Client: The target is a ribbon-helix-helix CopG domain-containing protein, and its site mixes greasy side chains with charged ones. How does a binder cover the former without burying the latter unpaired?

The target sequence: MTEVAVSTRISRDTKALVEDLMREERIDRSAALRKLLHLGVDEYRRRKALDALAAGRVSFGEAAEIAGLTLWEFRELVKDRKVRWVAGGVVEDVKRGLGGR

The starting 94-residue minibinder: SEEEKEEKEMEKSFKKDLKEALKESGGDLKKFAELAFESFAEIVSDKKGREKFRKLAIKIINKFLEKNFNKKKREKIKELFIEFLEEYAAPKSQ

Consultant: Every verdict on binding here rests on predicted structures, so shapes and outcomes alike are computed, not measured. Each candidate is compared with the template, the best design so far. Residues are the binder's unless I or you call them the target's.

Client: Take E34K+Y88K. E34 forms a salt bridge with target R75. Y88 lies against target V78, K79 and W85, pairing backbones with target W85 and V86.

Consultant: It comes out behind in the prediction, with no reliable placement. Lysine facing target R75 may be repelled, but the two effects cannot be separated.

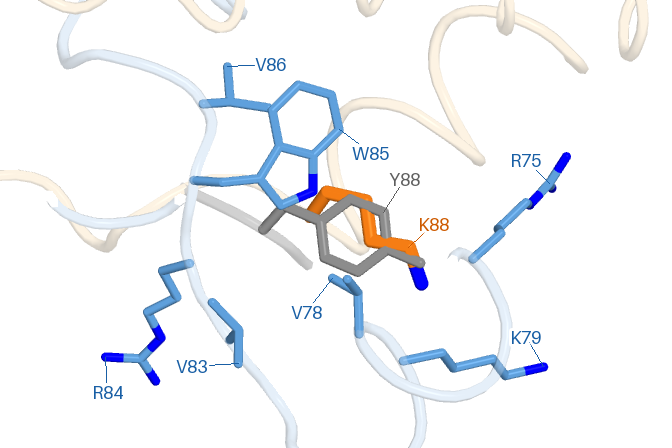
Y88K near target V78, K79 and W85, with the old side chain gray, the new one orange and target residues blue. The close-ups each come from a single predicted structure, whose polar contacts are dashed; the description keeps to bonds found in a majority of the models.

Client: And S13D+S39A+I61L? Only I61 has a steady contact, with target L98.

Consultant: The prediction is about level, so the template stays. L61 still meets target L98, suggesting either hydrophobic shape fits.

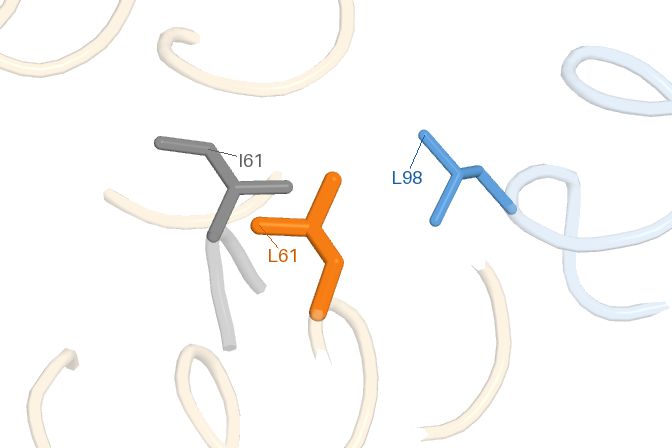
I61L beside target L98.

Client: What about E42A+R54K? E42 hydrogen-bonds to target S59, while R54 touches target V90 and pairs with target D93.

Consultant: This is expected to be a stronger binder and becomes the template. A42 rests against target F60, and K54 keeps the salt bridge. A methyl group plausibly suits that aromatic ring better than a carboxylate.

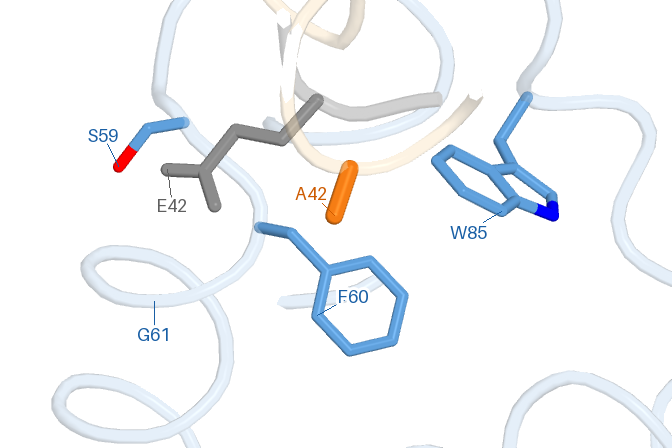
E42A near target S59, F60 and W85.

Client: Consider N62L+E87D+A90R. N62 hydrogen-bonds to the backbone of target G97, E87 grazes target R84, and A90 pairs backbones with target V86.

Consultant: It falls behind in the prediction. L62 touches target L98, and R90 adds bonds to the backbone of target A54 and W85. Those gains may not repay losing the asparagine's hydrogen bond and contacts elsewhere.

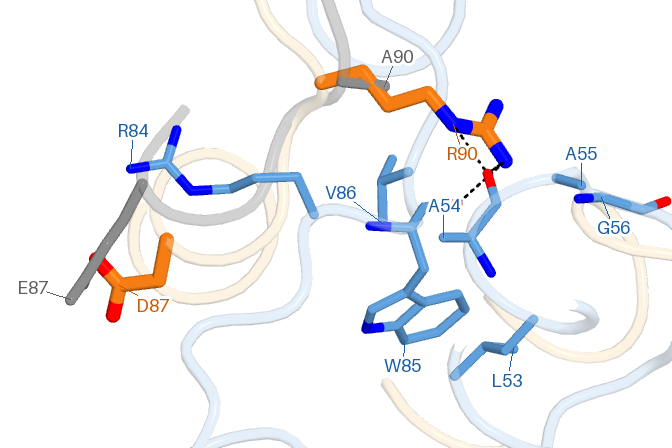
A90R+E87D near target A54, R84, W85 and V86.

Client: How about E20K+S45M+Y88K? E20 has no steady partner, S45 touches target S59, F60 and W85, and Y88 pairs backbones with target W85 and V86.

Consultant: The candidate comes out ahead in the prediction and is carried forward. The binder shifts: K20 reaches target L71, M45 covers target V83 and W85, and K88 bonds to the backbone of target K79. Unchanged D17 now hydrogen-bonds to target S59, F60 and G61. Recruiting the first helix may explain the gain, and Y88K is evidently tolerable in this company.

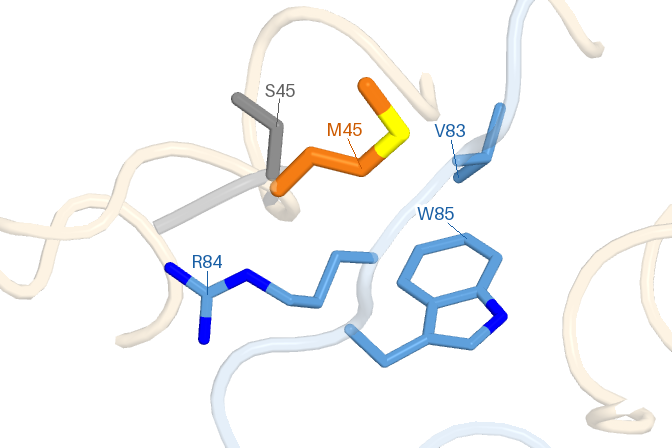
S45M near target V83 and W85, with the old binder laid onto the new pose.

Client: Then S13L+A21P? S13 brushes target S59 and E62, and A21 brushes target L71.

Consultant: A much weaker binder is expected, and no convincing complex emerges. Proline lacks the amide hydrogen that helices rely on, so it may distort the first helix.

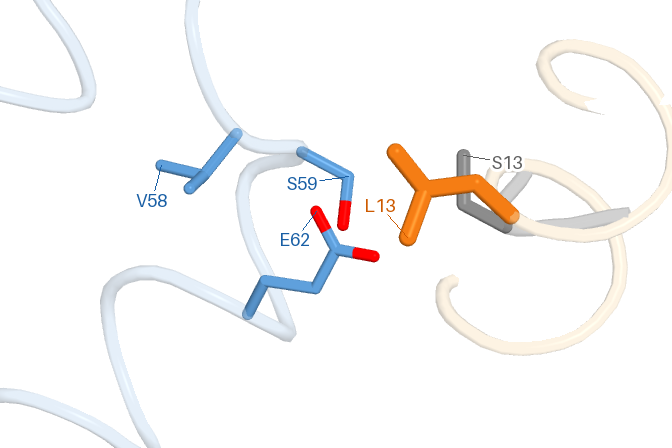
S13L near target S59 and E62, overlaid on the template's pose.

Client: What of E38S+S39R+A42K+L85E? E38 touches target F60 and R75, S39 grazes that ring, and A42 rests on it. L85 contacts target W85, V91 and V94.

Consultant: That lands far behind in the prediction, without a dependable pose. Putting charges against two hydrophobic patches probably costs too much in lost hydration.

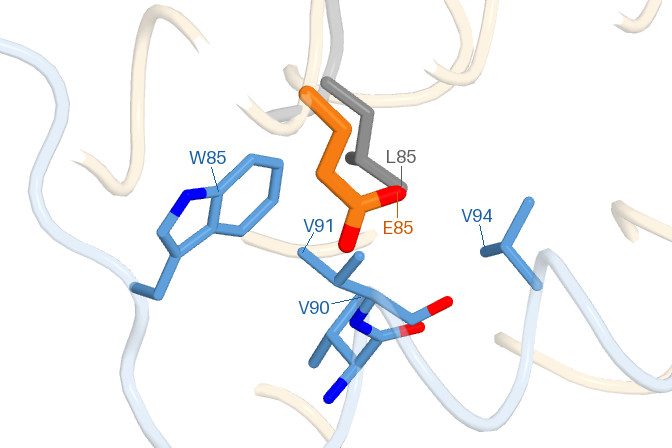
L85E among target W85, V91 and V94, overlaid on the template's pose.

Client: And K20N+A21K+A89V? K20 lies against target L71, which A21 skims, and A89 touches target W85.

Consultant: It is expected to be a far weaker binder, with its position unresolved. Larger side chains might crowd the two alanine sites, though no contacts confirm that.

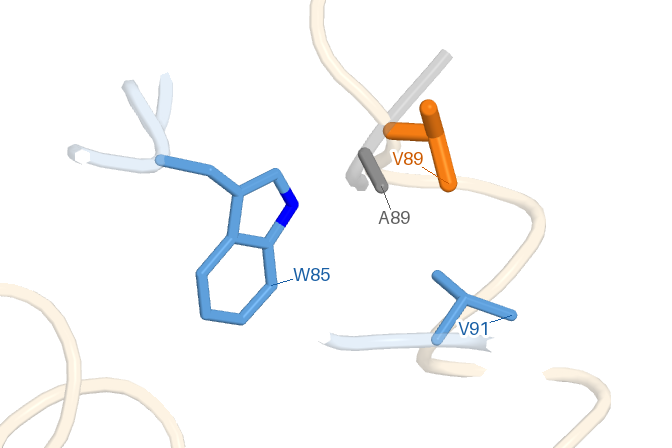
A89V near target W85 and V91, overlaid on the template's pose.

Client: Take A21N+E51L+N62Q. A21 skims target L71, E51 skims target V86, A87 and V90, and N62 bonds to the backbone of target G97.

Consultant: The prediction puts it far behind. L51 gains target V90, but the binder shifts, Q62 makes only glancing contact, and D17 loses its hydrogen bonds. Losing those polar anchors is a likely cause.

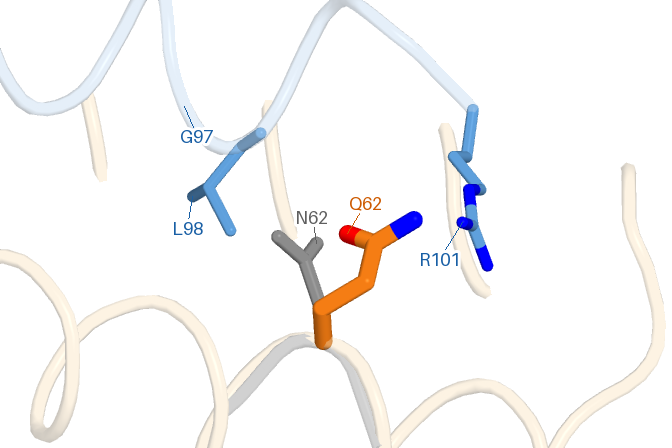
N62Q near target G97, L98 and R101, with the old binder laid onto the new pose.

Client: What about K20L+D46Y+K47W+R50L? K20 touches target L71, D46 and K47 graze target V86, and R50 grazes target G56.

Consultant: Predicted binding is about unchanged, and the template stands. L20 keeps target L71, Y46 reaches target L53 and A54, and W47 meets target V58 and S59. A42 loses target F60, perhaps offsetting the added aromatic contact.

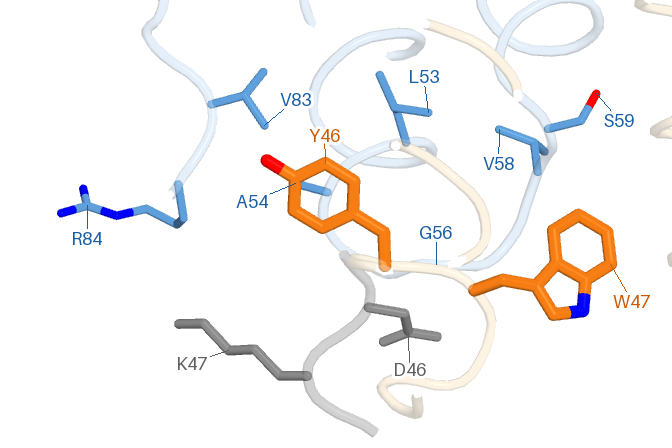
D46Y+K47W near target L53, A54, V58 and S59.

Client: Consider D17E+E38G+E86K. D17 bonds to target S59 and the backbone of target F60 and G61. E38 touches target F60 and R75, and E86 pairs with target K95.

Consultant: This comes out far behind in the prediction, lacking a credible pose. Each substitution is suspect: glutamate may overreach, glycine can loosen a helix, and lysine would face a like charge.

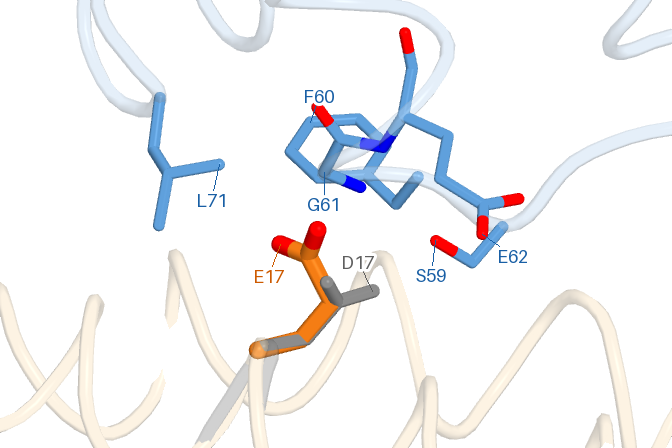
D17E near target S59, F60 and G61, overlaid on the template's pose.

Client: And S13A+R50K+E86T+K92Q? S13 brushes target S59 and E62, R50 brushes target G56, E86 pairs with target K95, and K92 has no regular contact.

Consultant: A weaker binder is expected. T86 only skims target V91 and K95, and E51 sits near the like charge of target D93. The missing salt bridge seems the simplest explanation.

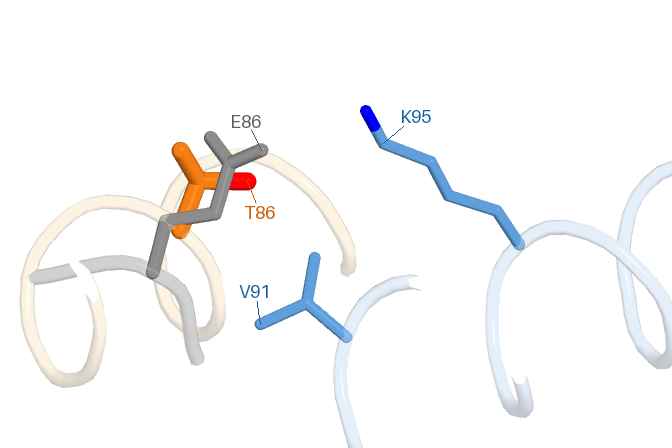
E86T near target V91 and K95.

Client: How about E24D+S39Y+R50K+I58Q? E24 bonds to the backbone of target L71 and W72. S39 grazes target F60, R50 grazes target G56, and I58 nestles against target V94, G97 and L98.

Consultant: In the prediction it falls far behind, with no settled placement. Aspartate may be too short for those bonds, and glutamine brings polarity to a greasy patch.

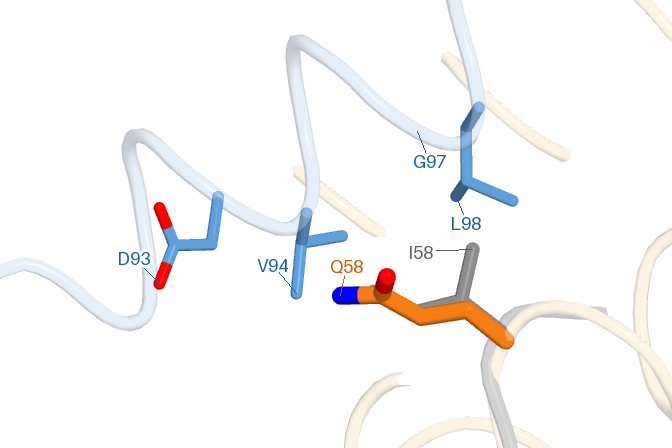
I58Q near target V94, G97 and L98, overlaid on the template's pose.

Client: Then S13N+E24I+L35Y+K78F? S13 skims target S59 and E62, and L35 contacts target L71, W72 and R75. E24 bonds to the backbone of target L71 and W72, and K78 to that of target L98.

Consultant: It is expected to be a much weaker binder, and its docking is uncertain. Isoleucine and phenylalanine side chains cannot make those hydrogen bonds, and tyrosine may overfill the leucine's space.

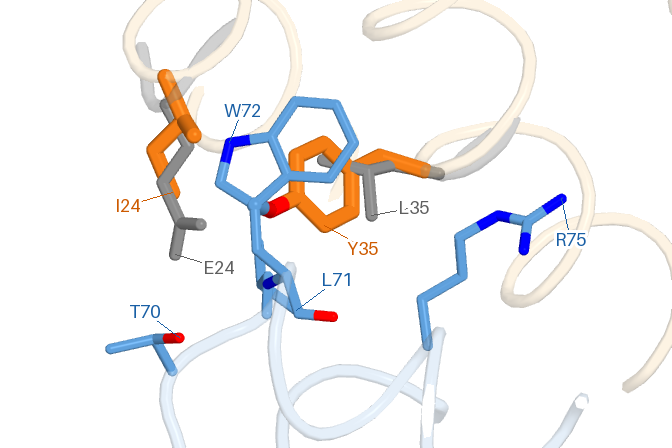
L35Y+E24I near target L71, W72 and R75, overlaid on the template's pose.

Client: What of E34A+S39A+A41V? E34 touches target W72 and pairs with target R75, S39 grazes target F60, and A41 touches target W85.

Consultant: The prediction puts it ahead, making it the template. A34 gives up the salt bridge but still touches both partners, A39 remains peripheral, and V41 spans target V83 and W85. Fuller hydrophobic packing may be the benefit, although no substitution is isolated.

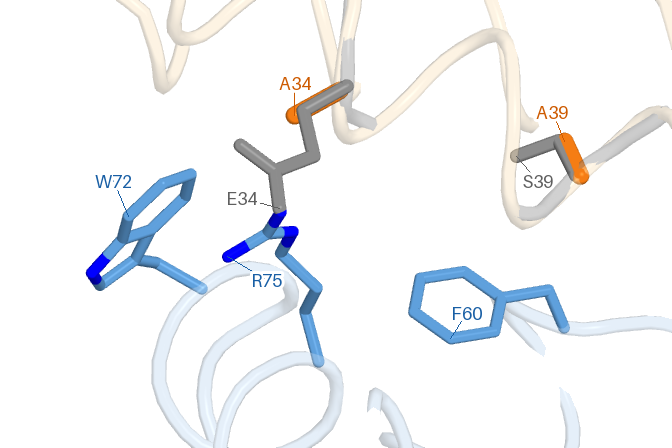
E34A+S39A near target F60, W72 and R75.

Client: And V44L+G49K+P91E+K92N? V44 touches target W85, while the others have no steady partners.

Consultant: This is expected to be a stronger binder, and it is kept. L44 stays on target W85, E91 skims target D80 through K82, and K49 stays clear. N92 bonds to the backbone of target V83 and V86, which may secure that loop. Replacing glycine could also steady the third helix.

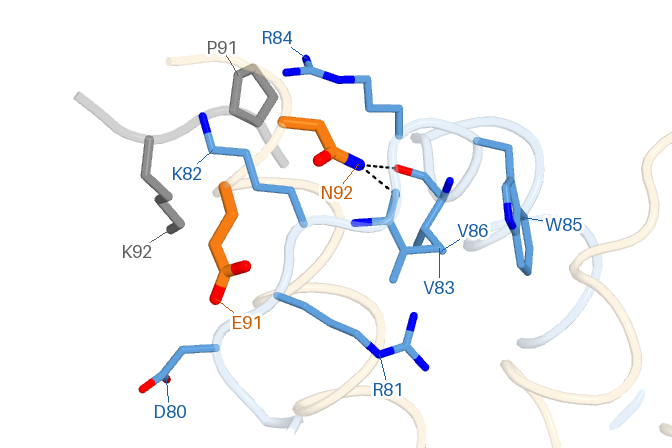
K92N+P91E along target D80 through V86, with the old binder laid onto the new pose.

Client: Which design is best overall?

Consultant: That one, which comes out far ahead of the start in the prediction, with a confidently modelled interface. It carries E20K+E34A+S39A+A41V+E42A+V44L+S45M+G49K+R54K+Y88K+P91E+K92N.

Its sequence: SEEEKEEKEMEKSFKKDLKKALKESGGDLKKFAALAFEAFVAILMDKKKREKFKKLAIKIINKFLEKNFNKKKREKIKELFIEFLEEKAAENSQ

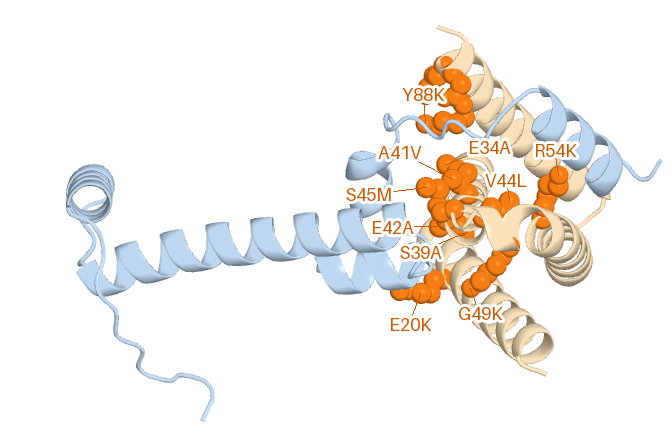
The whole final complex, target pale blue and binder pale orange, with side chains that differ from the start as orange spheres.

Client: So what does this target want from a binder?

Consultant: The predictions favor hydrophobic cover bordered by well-placed polar groups, though grouped substitutions leave individual credit uncertain. V41, L44 and M45 surround target W85, small A42 meets target F60, and L35 covers target L71 and W72. F40, I58, I61, F81 and L85 enclose the helix bearing target V94 and L98.

Around those patches, they favor D17, E24, N62, K78, K88 and N92 for hydrogen bonds to the target's backbone, with K54 opposite target D93 and E86 opposite target K95. They argue against charges at binder positions 42 and 85, polarity at 58, proline or larger residues at 21, and changing the reach of the side chains at 17, 24 and 62.